# A nanobody against a strand and helix surface of guanylate kinase

The surface covered by the nanobody lay mostly in the C-terminal part of a Spirochaetota guanylate kinase, where strands bearing aromatic and aliphatic side chains met helices and loops with polar and charged groups. No experiments were involved: all structures and binding effects were computational predictions.

Target sequence: MNQRNIIIISAPSGTGKSSIIQLLLKSNPGFAFSISTTTRSPRPGEKEGKDYYFVSEEEFKGMIDRDEFVEWAQVHGNYYGTTRREVKRILSQNLMCLLDIDVQGAVNILKIYPDAKAVFILPPSLSELKKRLLKRGDTSLDQIELRLENAKKELAYISYYHYFVVNDDLGKAVHMIQTHIHEN

Starting nanobody: QVQLQESGGGLVQAGGSLRLSCAASGTIFSISLMGWYRQAPGKERELVASIISNGFLIYADSVKGRFTISRDNAKNTVYLQMNSLKPEDTAVYYCAVKARSSLRGLRIYLYWGQGTQVTVSS

Residues were numbered sequentially along each chain, without an antibody scheme. Each round altered the best design so far, the incumbent, and was compared with it.

## The CDR loops and the target's strands

Round 1 made N54V in CDR2 of the starting binder, whose contacts were unknown because it could not be reliably placed on the target. Predicted binding trailed that of the incumbent. The variant could not be placed either, which left the loss unexplained.

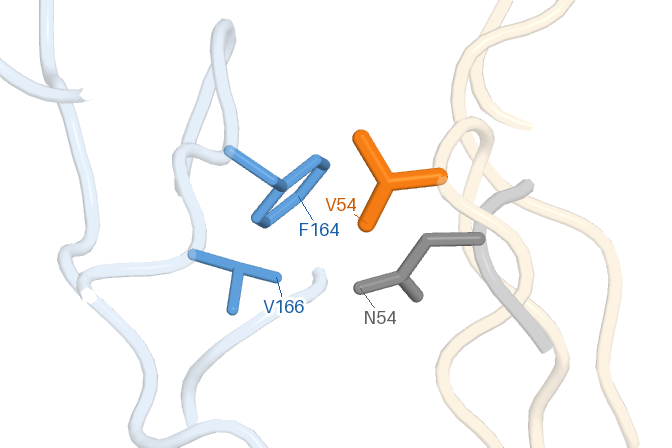
N54V near target F164 and V166, with the old side chain in gray, the new one in orange and target residues in blue. Each close-up shows one of several predicted models, with close polar atoms joined by dashes; some don't hold up in repeat predictions, and the text doesn't count them.

Round 2 made R107N in CDR3, again with no known contacts for the old residue. The modelled hold on the target tightened greatly, and the change was kept. The binder now had a defined pose, although N107 made no consistent contact. Removing a long, positive side chain may have mattered more than adding the amide.

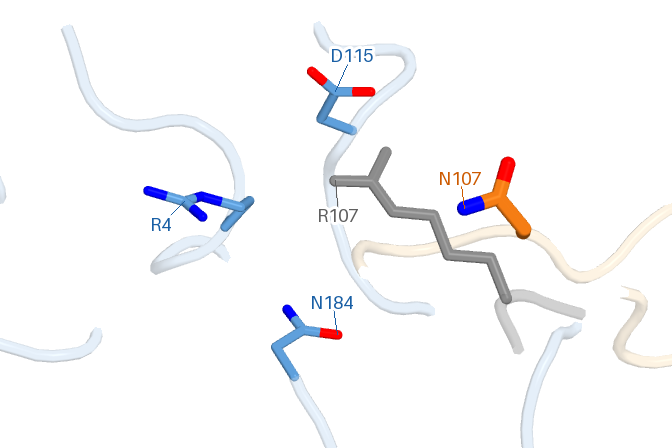
R107N with target R4, D115 and N184.

Round 3 tested S32R in CDR1, where the serine lay against target F164. Binding was predicted to stay about the same, and the incumbent remained. Arginine touched target Y163 and F164 and formed a salt bridge with E183, gains perhaps offset by the cost of desolvating and ordering it.

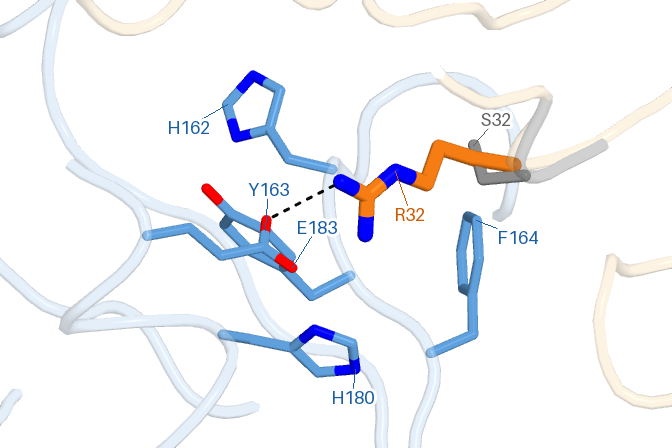
S32R with target H162, Y163, F164, H180 and E183.

Round 4 introduced I108P in CDR3, where the isoleucine rested on target H162 and Y163. Computed affinity was higher, and the change was carried forward. Proline kept both contacts, while binder N107 settled against target H162 and hydrogen-bonded to it and to the A116 backbone. Binder R100 lost its salt bridge to target E183, and binder L106 left target D115 and K117. Proline restricts the backbone and probably favored a loop shape that positioned N107.

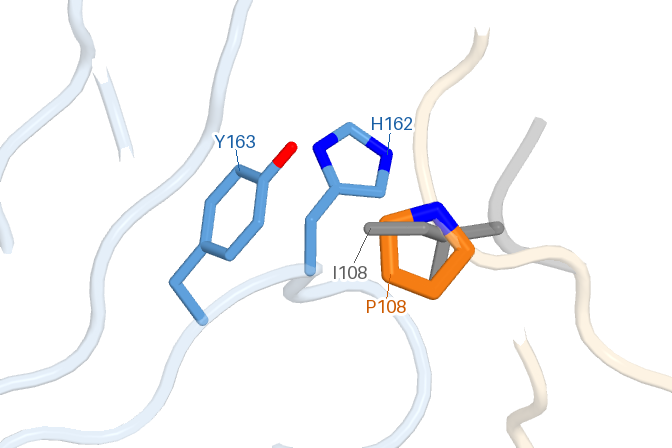
I108P with target H162 and Y163.

Round 5 made F56Y in CDR2, whose ring covered target L122, P123, P124, S125 and L155. No net effect on predicted binding followed, and phenylalanine stayed. Tyrosine retained only L122 and P124, so the contacts did not explain why it was tolerated.

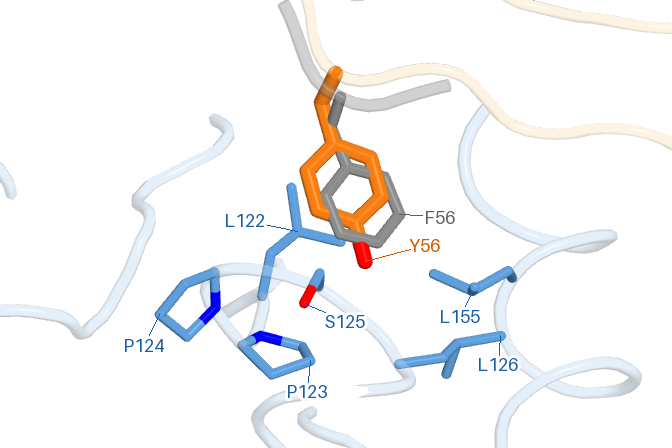
F56Y with target L122, P123, P124, S125, L126 and L155.

## CDR3 and the surface around target H162

Round 6 tested K98L in CDR3. The lysine had hydrogen-bonded to the backbone of target S159 and Y161 and leaned on Y161. The change rendered the binder far less potent in the prediction and was dropped. Leucine touched target H162 and F164, but its side chain cannot donate hydrogen bonds to backbone carbonyls, the likely source of the loss.

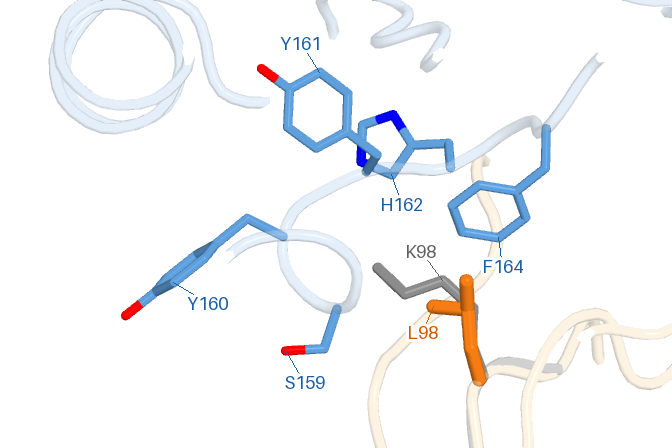
K98L with target S159, Y160, Y161, H162 and F164.

Round 7 combined S32R and L106K. The serine had contacted target F164, and the leucine had grazed R4 and N184. Predicted binding surpassed that of the incumbent, and both changes were kept. R32 again added target Y163 and the E183 salt bridge, K106 only brushed N184, and binder N107 lost its hydrogen bond to target H162. The earlier neutrality of S32R suggested a benefit from lysine at a largely exposed position, but L106K was never tested alone and the background had changed.

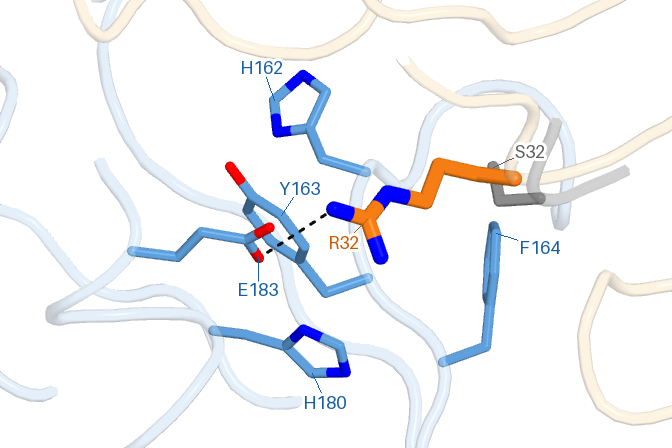
S32R with target H162, Y163, F164, H180 and E183.

Round 8 made L33I, K106L and N107K. Binder L33 had rested on target I158 and F164, K106 had brushed N184, and N107 had touched H162 and bonded to the A116 backbone. The modelled hold loosened greatly, and the set was rejected. No reliable pose remained from which to assign blame.

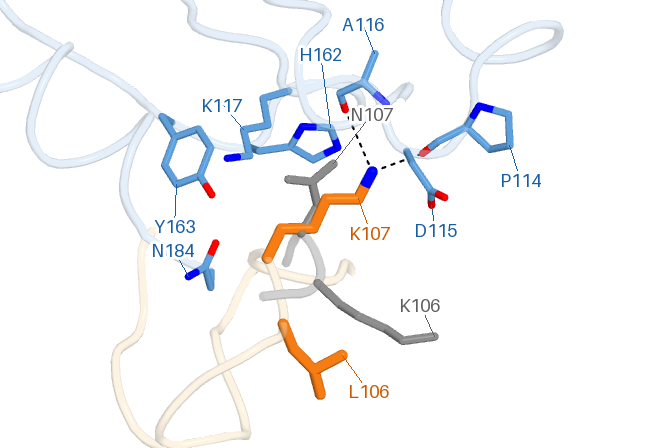
N107K and K106L with target P114 to K117, H162, Y163 and N184.

Round 9 isolated N107K, replacing the same asparagine between target A116 and H162. The change was predicted to weaken binding and was not kept. Lysine still touched H162 but bonded to the backbone of target P114 instead, and the backbone of binder G105 lost a hydrogen bond to target R4. The longer side chain may have displaced the loop, consistent with arginine's poor showing here.

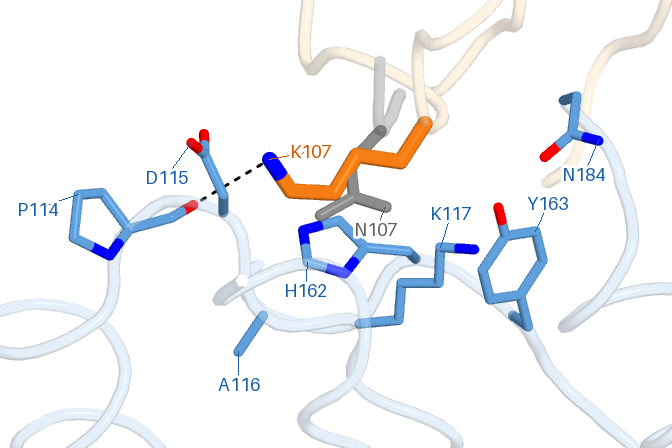
N107K with target P114 to K117, H162, Y163 and N184.

## The region around target F164

Round 10 paired I52G with G105K. The isoleucine had lain on target F164, and the glycine backbone had bonded to R4. Computed affinity was much lower, and the incumbent stood. The variant had no dependable pose; lost nonpolar contact and a less flexible CDR3 were both possible causes.

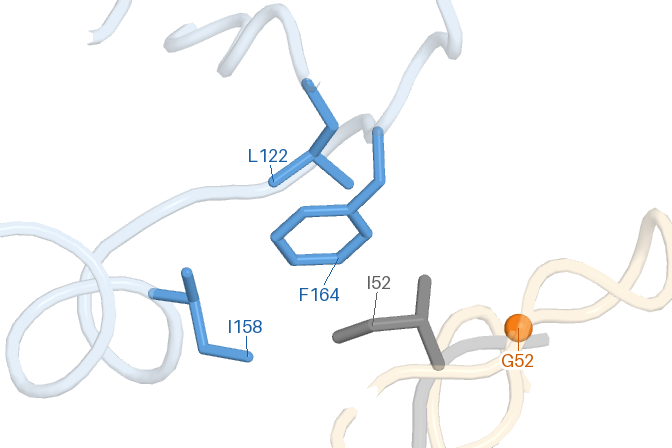
I52G with target L122, I158 and F164.

Round 11 made R32S, N54S and P108A. Binder R32 had engaged target Y163, F164 and E183, N54 had skimmed L122, F164 and V166, and P108 had rested on H162 and Y163. A large impairment of predicted binding followed, and the set was discarded. S32 kept only F164, while S54 grazed V166 and A108 grazed H162. Losing proline's rigidity and the contacts with target Y163 plausibly contributed, though the effects were not separated.

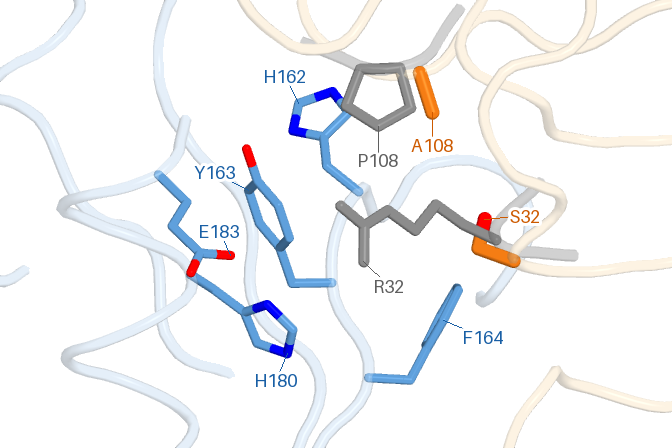
R32S and P108A with target H162, Y163, F164, H180 and E183.

Round 12 combined I52F, K98R and N107G. The isoleucine had touched target F164, the lysine had bonded to the S159 backbone, and the asparagine had engaged A116 and H162. The changes rendered the modelled binder far less potent and were dropped. It could not be placed with confidence, so crowding or broken hydrogen bonds remained conjectures.

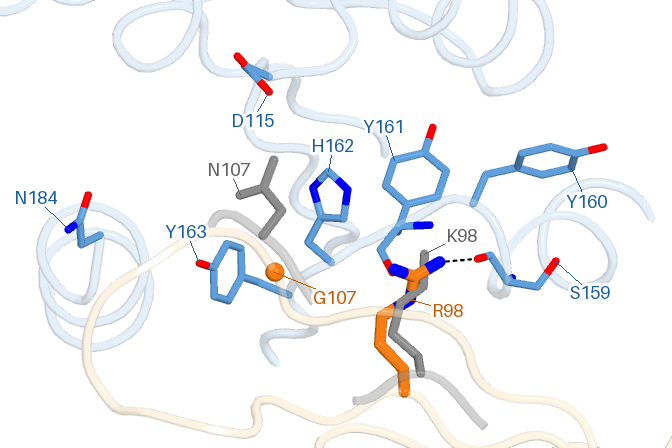
K98R and N107G with target D115, S159 to Y163 and N184.

Round 13 tested K106R, where the lysine lightly touched target N184. Predicted binding resembled that of the incumbent, which was retained. Arginine made the same faint contact, and binder R100 regained its salt bridge with target E183. Either positive residue apparently suited this peripheral position.

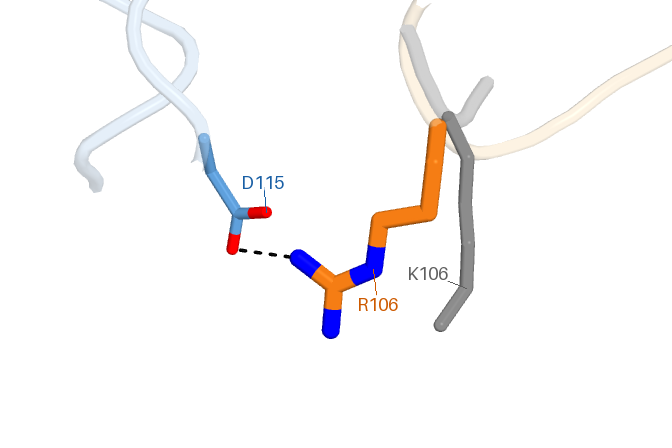
K106R with target D115.

Round 14 made R32M, I52L and S53D. The arginine had engaged target Y163, F164 and E183, the isoleucine had touched F164, and the serine had no lasting partner. The modelled hold tightened, and all three changes were carried forward. M32 kept only F164, L52 reached both I158 and F164, and D53 grazed F164. A better fit to this hydrophobic patch may have outweighed the lost salt bridge, but no single change could be credited.

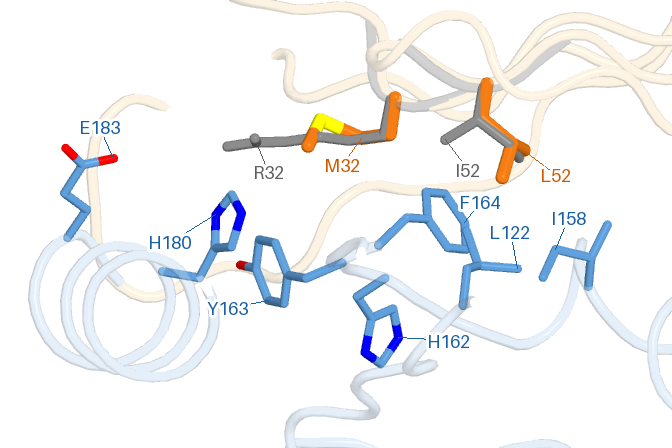
R32M and I52L with target L122, I158, H162 to F164, H180 and E183.

## CDR3 and the target's termini

Round 15 introduced L103R, where the leucine had only skimmed target E183. Binding was predicted to be essentially unchanged, and leucine stayed. Arginine also only skimmed E183 and formed no salt bridge, probably because the position faced mostly solvent.

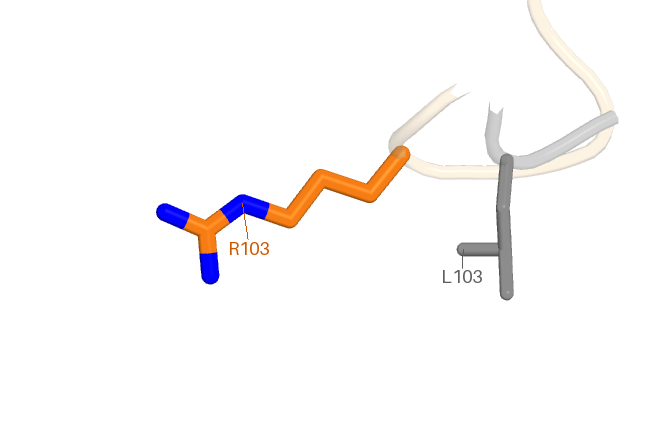
L103R, with the old binder laid onto the new pose and no target residue close enough to draw.

Round 16 combined L33V, S50V and G105W. The leucine had rested on target I158 and F164, the serine had grazed I158, and the glycine had brushed R4 and N184. Computed affinity was much lower, and the set was rejected. V33 kept only F164, V50 pressed on I158, and W105 lay against R4, E183 and N184, bonding to the E183 backbone. Binder N107 also gained a hydrogen bond to target Y163. However, binder Y37 and L110 lost their contacts with target S159, and binder D61 lost its salt bridge to target K152. The new contacts may have shifted the binder away from these existing ones.

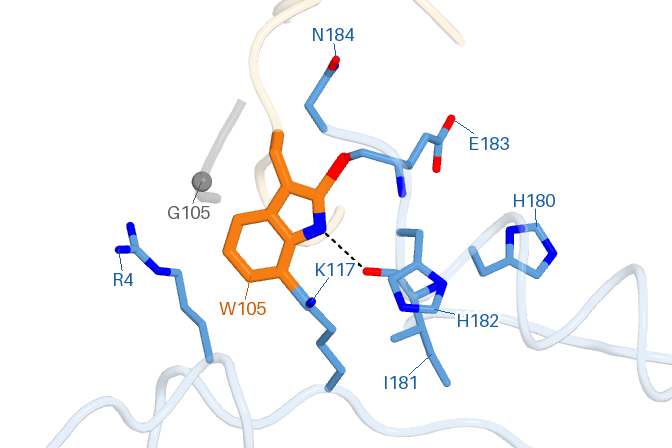
G105W with target R4, K117 and H180 to N184.

Round 17 made M32E, K98W and G105D. The methionine had lain on target F164, the lysine had bonded to the S159 and Y161 backbone, and the glycine had brushed R4 and N184. Predicted binding was severely impaired, and the incumbent remained. No trustworthy pose emerged. Loss of the lysine was a plausible contributor given round 6, though the added negative charges could also have mattered.

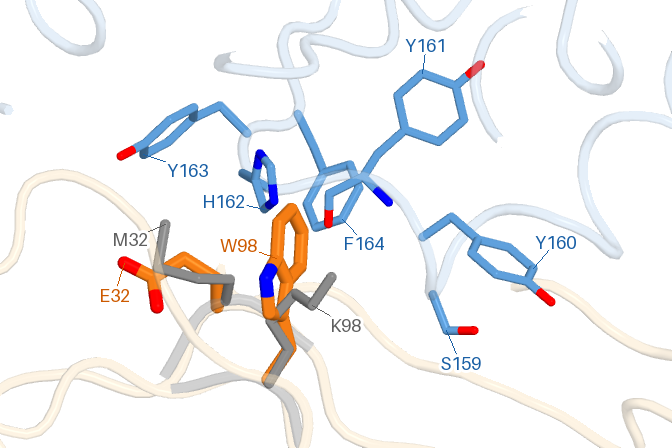
K98W and M32E, with the variant laid onto the earlier design's pose beside target S159 to F164.

## The whole interface

The best design came from round 14 and differed from the start by S32M, I52L, S53D, L106K, R107N and I108P. It was predicted to bind far better than the starting nanobody, through a confidently modelled interface.

Final nanobody: QVQLQESGGGLVQAGGSLRLSCAASGTIFSIMLMGWYRQAPGKERELVASILDNGFLIYADSVKGRFTISRDNAKNTVYLQMNSLKPEDTAVYYCAVKARSSLRGKNPYLYWGQGTQVTVSS

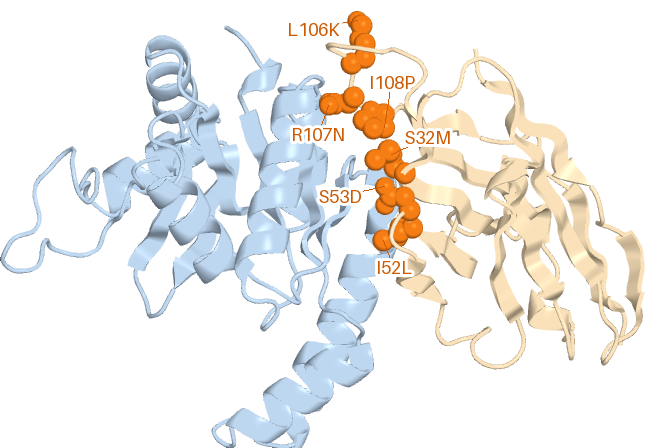
The final complex, with the target in pale blue, the binder in pale orange and side chains that differ from the start as orange spheres.

The predictions favored nonpolar cover for target I158 and F164, supplied by binder M32, L33 and L52. Binder I58 extended it over target L155 and I158, and the ring of binder F56 covered target L122, P124, S125 and L155, with tyrosine about as effective.

Beside this patch, they favored hydrogen bonds to the target's backbone: lysine at binder position 98 for S159 and Y161, and a compact asparagine at 107 for A116, next to a rigid proline at 108 against target H162 and Y163. Binder Y37 and L110 held target S159, and binder D61 paired with target K152, although like charges remained close (binder D61 with target E149, binder K64 with target K152).

The predictions disfavored leucine at binder position 98, long positive residues at 107 and, in the starting design, valine at 54. Substituting L33, G105 or P108, or placing glycine or phenylalanine at 52, accompanied large losses, but these were tested only in combinations. Single changes that added a salt bridge to target E183 brought no clear predicted gain.